Q: The target is an ester cyclase from Actinomycetes, with this sequence: MTSELTPAEVHRRIVEAAFTEEGLQYLDPDVVDHRGGAGGDHVGIAAWREKWAAIGRGEFLADVRDLSVRVEQNVSDGEFSVNRYTSSGTQLSTGRRYAVTSMDMIRVRAGRIVEHWALMDVTARAAQLRGEA

The starting minibinder is: MEFDEELEKMSDEELEEYLEAELDKMSTKELAEYDKAAKAELKAAKKGESPLTPEKMQEVNEIVQDYVERYIFGSLN

Backbone model:
Amino acid sequence: MTSELTPAEVHRRIVEAAFTEEGLQYLDPDVVDHRGGAGGDHVGIAAWREKWAAIGRGEFLADVRDLSVRVEQNVSDGEFSVNRYTSSGTQLSTGRRYAVTSMDMIRVRAGRIVEHWALMDVTARAAQLRGEA
Amino acid sequence: MEFDEELEKMSDEELEEYLEAELDKMSTKELAEYDKAAKAELKAAKKGESPLTPEKMQEVNEIVQDYVERYIFGSLN
């Protein structure tokens, strides 16, 4: 039975449990994922589970190895927690590496995530992967 | 969804609008399959085995990858 965890503690725990069934315990059943600007919000744990499972099976990252997401800084206030990350990987087809800033924000109520926003600097990633060899 | 000569005729803006609309309709499984198919078609285009030029297929792949990263990735991914 979870006690009332702070937003920062919830954030830390779900990052440590990323792509696992255990990590889903930190989500409200009706969590809203705003999907970094892709069309349409995902609502509910089922959508989140499907996304995590696809990533865990490597369905979207077949051309990327050594994927790493390192937390650089956390800031929290009220119901919200924000992480700043370095997201990095190696594109197998070219051997090129990328390392870019990504960030997410969660809103937490009763120890569970009720909303999530995320952004990655995909423009920088694309530029790095197109870089001059 | 097919990689045909219709895509070659589109401006960069038309292509992005078209692909975003189609990608928005896809399930997670369909999106993963489309991403894989787009990568395969780019390889075919580089060998002269696609109705699309390598340049157009590179643009398609960049749009799809940007969408996938916004859809799937963030710090938790």

A: Everything said here about structures and binding comes from computational prediction, not from measurement.

Q: The binder's Y67 rests against the target's A38, and its F73 against M120. What would you expect Y67→H + F73→W to do to binding, if anything?

A: Probably nothing, so the starting design remains the parent. W73 keeps the target's M120 and adds its V69, while H67 only grazes R35. The binder's D24 gains a salt bridge to R35, and its N77 leaves F19. These gains and losses may cancel.

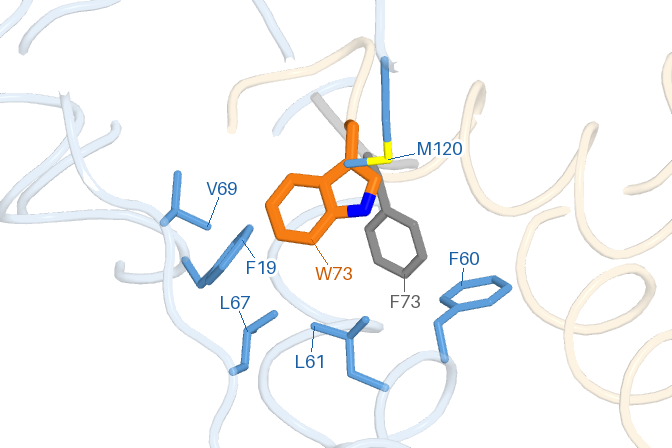
F73→W among target residues F60, V69 and M120, with the old side chain in gray, the new one in orange and the target's residues in blue. The close-ups each come from a single predicted structure, whose polar contacts are dashed; some don't hold up in repeat predictions, and the text doesn't count them.

Q: In binder helix 4, V68 touches the target's F60, while S75, in the tail, has no steady partner. Does V68→W + S75→K reduce binding?

A: Yes, it is predicted to, and no reliable bound arrangement emerges. Tryptophan may be too large for the space beside F60, though the lysine could also contribute.

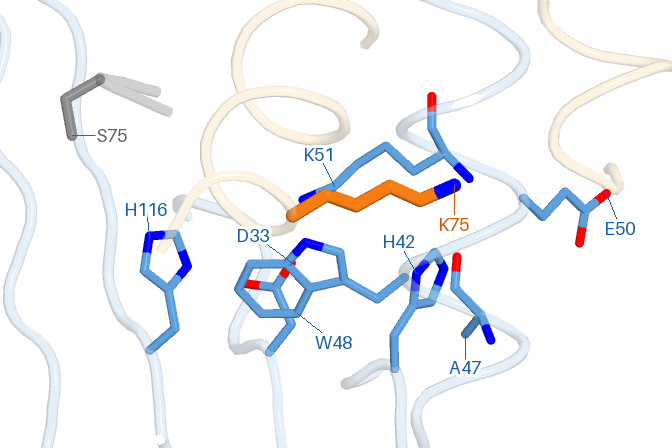
S75→K near target residues D33, W48, K51 and H116.

Q: The binder's D24 meets the target's G39, T28 meets E50 and F60, and L76 meets I14, W48 and H116. Does D24→Q + T28→L + L76→I make the binder stick better?

A: No, predicted binding is worse. The binder's placement is uncertain, so there are no contacts to show whether lost charge or altered side-chain shape is responsible.

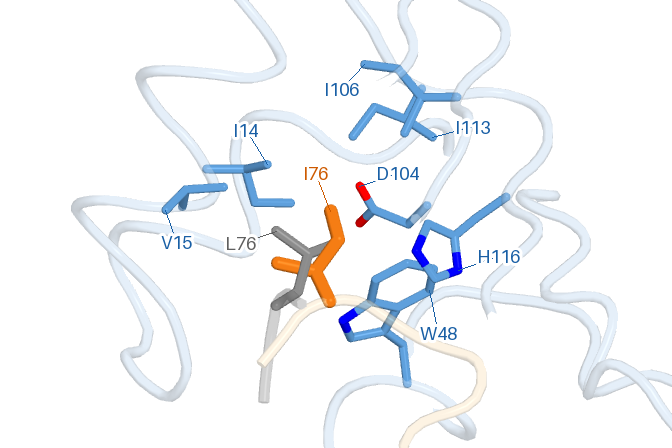
L76→I with target residues I14, W48 and H116.

Q: The binder's E62 and E69 form salt bridges with the target's R130 and R125 respectively, and E69 also touches V122. Would you expect E62→H + E69→R to destabilise the complex?

A: Yes, the complex is likely destabilised, with no dependable fit predicted. Arginine at 69 would put a positive charge beside the target's R125, so repulsion is a plausible cause.

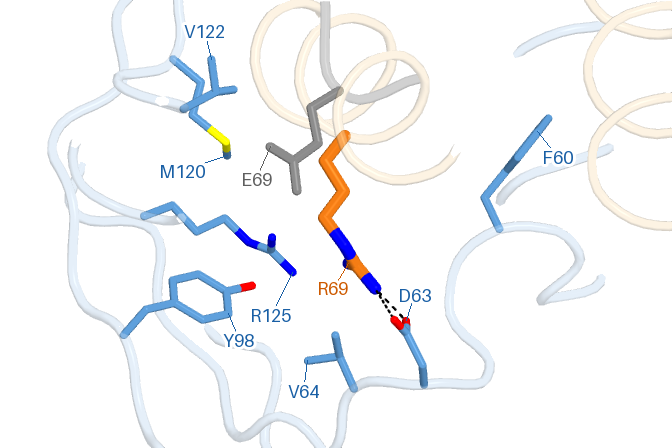
E69→R near target residues M120, V122 and R125.

Q: The binder's L31 leans on the target's F60. R70 lies against G36 and A38 and hydrogen-bonds to the G37 backbone, while Y71 contacts R35 and H42. Does L31→W + R70→Q + Y71→E favour binding or disfavour it?

A: It disfavours it in the prediction, which leaves the interface unresolved. Replacing both R70 and Y71 may loosen the hold on this glycine-rich target loop, and W31 may crowd F60.

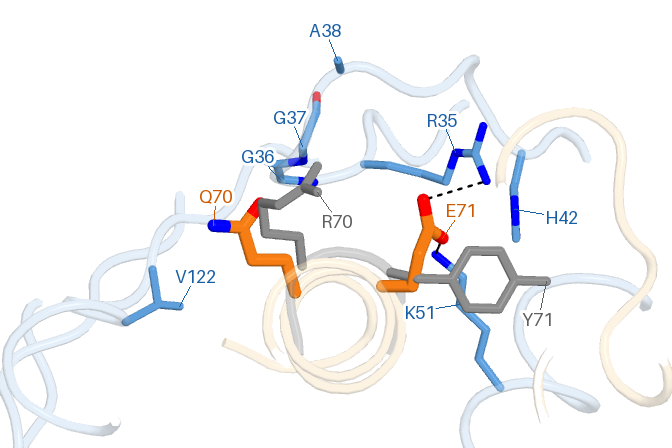
R70→Q + Y71→E beside target residues R35, G36, G37, A38 and H42.

Q: The binder's T28 sits against the target's E50 and F60, D66 brushes V122, and N77 touches F19. Is the T28→P + D66→E + N77→M variant going to bind worse?

A: Yes, it is expected to bind worse, and it finds no clear position on the target. Proline might disturb binder helix 3, but its effect cannot be separated from the others.

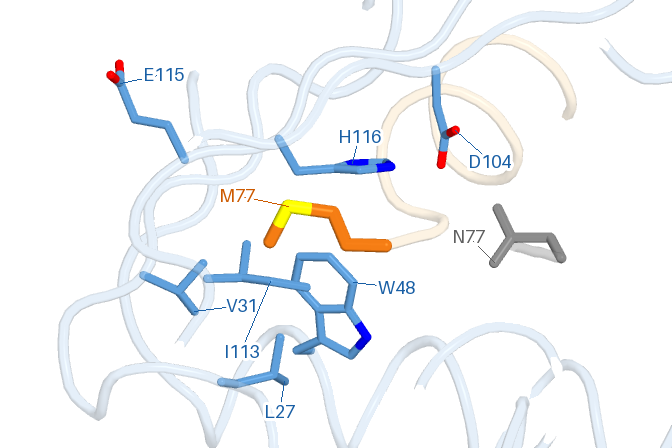
N77→M near target residues W48, I113 and H116.

Q: The binder's E62 pairs with the target's R130, Y71 contacts R35 and H42, and I72 nestles against I55 and F60. What should E62→D + Y71→V + I72→F do to binding strength?

A: Probably weaken it, as the prediction settles on no convincing complex. Valine lacks tyrosine's reach and flat surface, and phenylalanine may fit poorly where isoleucine sits.

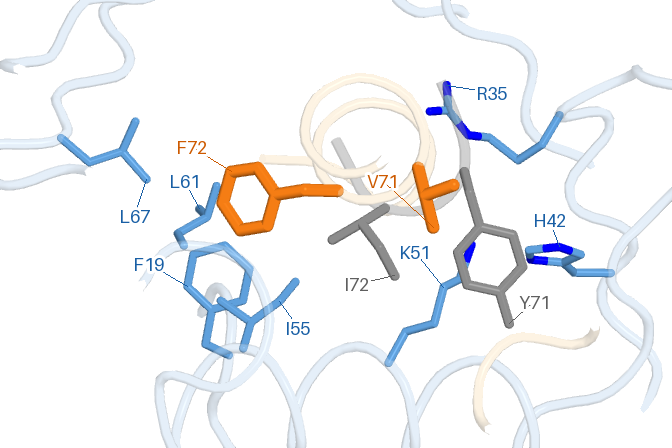
Y71→V + I72→F among target residues R35, H42, K51 and I55.

Q: The binder's I72 covers the target's I55 and F60, and L76 lies against I14, W48 and H116. Does I72→E + L76→N reduce binding?

A: Yes, computed binding falls, and no new contacts can be trusted. One likely cost is placing a charged glutamate, which prefers water, against the nonpolar I55 and F60.

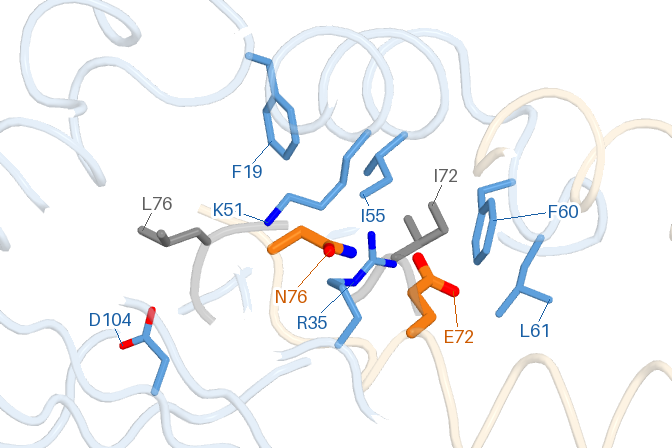
I72→E + L76→N with target residues I55, F60, L61 and D104.

Q: The binder's K29 skims the target's E50, L31 touches F60, and L76 contacts I14, W48 and H116. Does K29→R + L31→Q + L76→K give a better grip?

A: No, modelled binding is worse, with the binder's position left in doubt. Glutamine may be a poor partner for the F60 ring, and lysine may be costly to bury near I14 and W48.

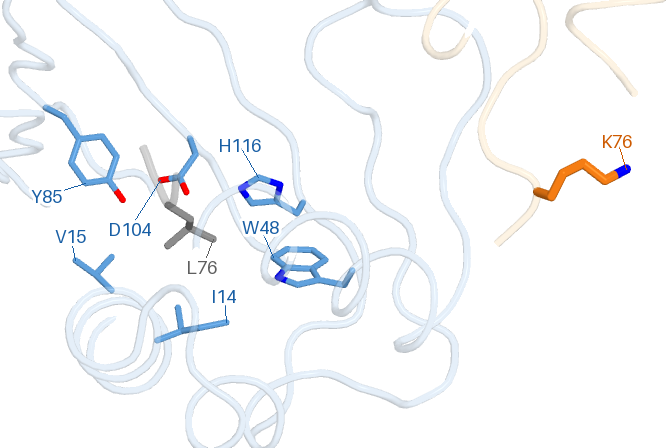
L76→K near target residues I14, W48, D104 and H116.

Q: The binder's R70 holds the target loop from G36 to A38, S75 has no regular contact, and N77 meets F19. Would you expect R70→Q + S75→K + N77→I to destabilise the complex?

A: Yes, a less stable complex is predicted, without a well-defined interface. Losing arginine's hydrogen bond to the target's G37 may matter. R70→Q and S75→K both appear in earlier weaker variants, but never alone.

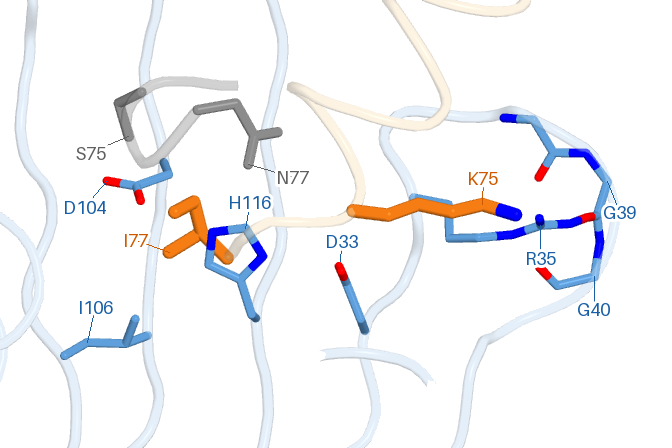
S75→K + N77→I near target residues D33, R35, D104 and H116.

Q: The binder's T28 contacts the target's E50 and F60, while S75 is largely free. Does T28→K + S75→M favour binding or disfavour it?

A: It is predicted to disfavour it, and no reliable contacts are available to explain why. Leucine, proline and lysine at 28 all occur in weaker variants, hinting that the compact threonine suits this spot.

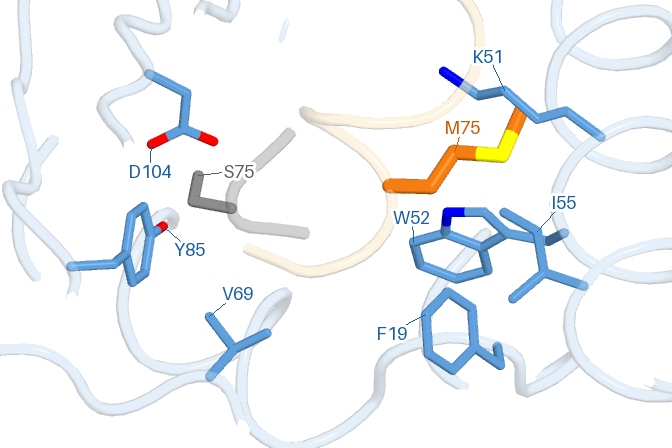
S75→M among target residues F19, K51, W52 and I55.

Q: The binder's L31 and I72 both touch the target's F60, I72 also reaches I55, and S75 lacks a lasting partner. Is L31→V + I72→S + S75→T going to bind worse?

A: Yes, worse by prediction, with no trustworthy placement. Shortening both L31 and I72 probably strips away nonpolar surface that helices 3 and 4 bring to F60.

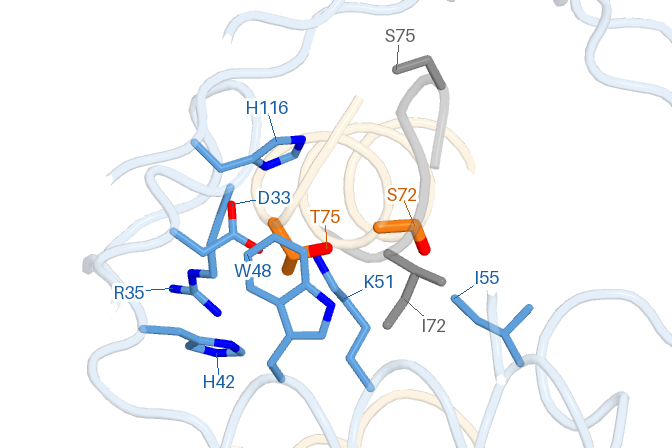
I72→S + S75→T with target residues R35, W48, K51 and I55.

Q: The binder's E69 lies against the target's V122 and forms a salt bridge with R125, and L76 contacts I14, W48 and H116. What would you expect E69→I + L76→S to do to binding?

A: Probably strengthen it, according to the prediction, and this variant becomes the parent. The binder shifts, and I69 touches the target's M120 as well as V122 and R125. S76 only brushes A118, and N77 leaves F19. Isoleucine plausibly suits this patch, since methionine, valine and the stem of arginine are all nonpolar. Neither change is tested alone, but the salt bridge and the L76 contacts appear dispensable in this combination.

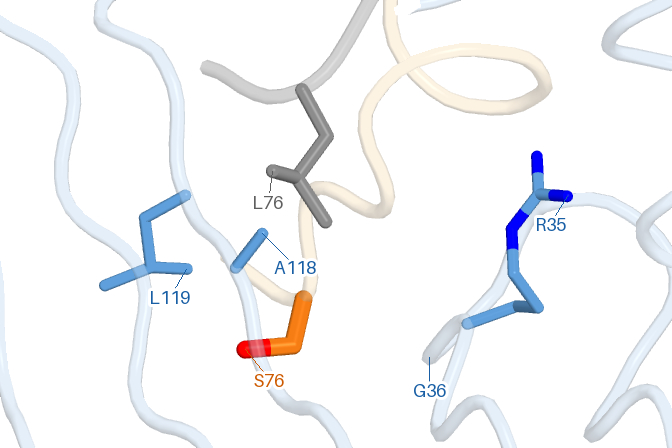
L76→S beside target residues R35, G36, A118 and L119.

Q: In this parent, the binder's K39 grazes the target's D63, E62 pairs with R130, and S75 just reaches R35. Does K39→Y + E62→K + S75→F reduce binding?

A: No, predicted binding increases greatly, making this the parent. The binder shifts again. Y39, in helix 3, lies across the target's A62, D63, L92 and S93, and K62 touches A126. F75 enters a pocket lined by the target's H11, I14, V15, W48, W52, D104, I106 and H116.

Elsewhere, the binder's D35 gains hydrogen bonds to the target backbone at L61 and A62, A32 meets E59, and I69 leaves V122. Either new ring could help by burying surface, as could the closer seating of helix 3.

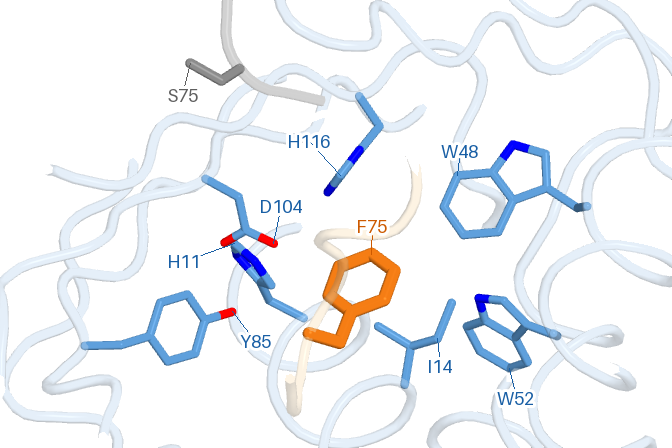
S75→F among target residues H11, I14, W48, W52 and H116.

Q: Now the binder's K62 touches the target's A126, F73 contacts Y85, S102, A118 and M120, and F75 occupies that pocket. Does K62→E + F73→L + F75→S make the binder stick better?

A: Yes, modelled binding improves, and this variant takes over as parent. E62 only skims the target's Q91, L73 keeps just M120, and S75 makes a backbone-to-backbone hydrogen bond with A118, in a target strand. The smaller side chains may let the tail lie along that strand, though the contacts do not fully explain the gain. With 62 and 75 back to their starting residues, Y39 looks like the lasting benefit of the previous variant.

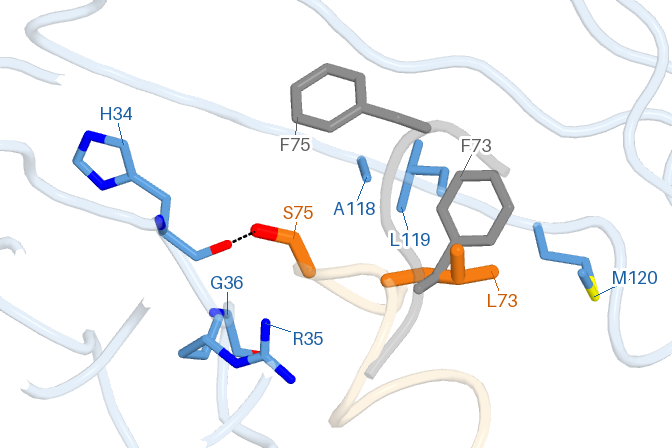
F73→L + F75→S beside target residues R35, A118, L119 and M120.

Q: The binder's Y39 now rests on the target's A62 and D63, and Q65 hydrogen-bonds to D63, Q91 and R125. Would you expect Y39→L + Q65→D to destabilise the complex?

A: Yes, it is predicted to be far less stable, with no credible bound arrangement, so the parent stays. Aspartate is shorter than glutamine, cannot donate the same hydrogen bonds, and would bring a negative charge up to the target's D63. Losing the tyrosine ring may add to the cost.

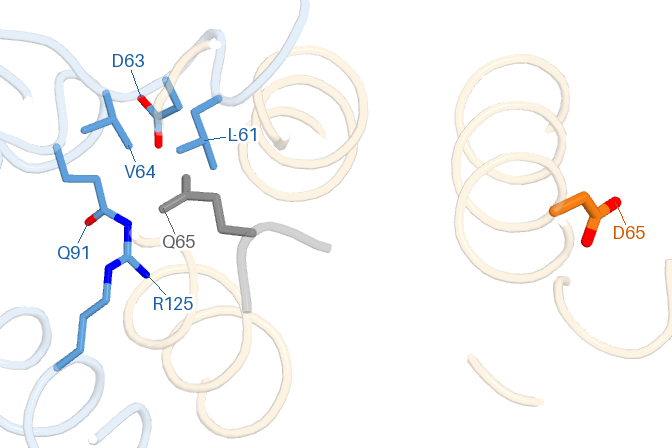
Q65→D near target residues D63, Q91 and R125.

Q: Which design ranks highest overall?

A: The one carrying K39→Y + E69→I + F73→L + L76→S, which is predicted to bind far better than the start, through a confidently modelled interface. Its sequence is: MEFDEELEKMSDEELEEYLEAELDKMSTKELAEYDKAAYAELKAAKKGESPLTPEKMQEVNEIVQDYVIRYILGSSN

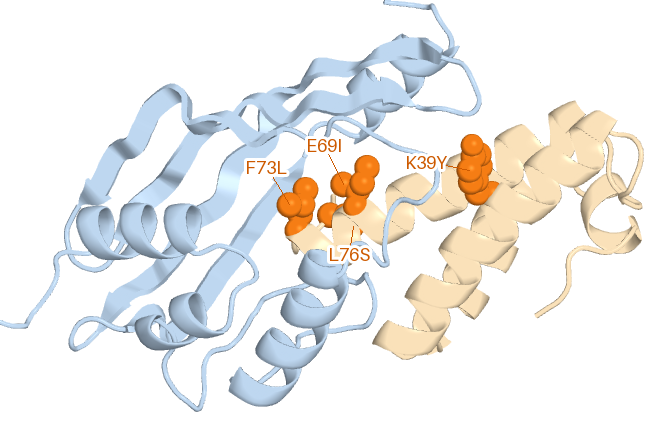
The whole final complex, with the target in pale blue, the binder in pale orange and the side chains that differ from the start as orange spheres.

Q: What does this target want from a binder?

A: The predictions favour a nonpolar core with polar contacts around it, though each position's role is inferred from grouped changes. The binder's L31, V68 and I72 supply medium-sized nonpolar side chains around the target's F60, flanked by the small T28 and A32. Aliphatic residues at binder positions 69 and 73 extend that surface to the target's M120.

Around the core, they favour tyrosine at binder position 39 against the target's A62 and D63, and at 67 and 71 along the target loop from A38 to H42. Hydrogen bonds complete the fit: from the binder's D35 to the L61 and A62 backbone, from its Q65 to D63, Q91 and R125, and from its S75 backbone to A118. Serines suffice at binder positions 75 and 76, and filling the pocket by the target's W48 appears optional.

The predictions argue against polar residues at binder positions 31 and 72, bulky rings crowding the target's F60, a positive charge at 69 facing R125, and a negative charge at 65 facing D63. Every variant replacing the binder's T28, R70 or Y71 also ranks lower, so keeping them is the cautious choice.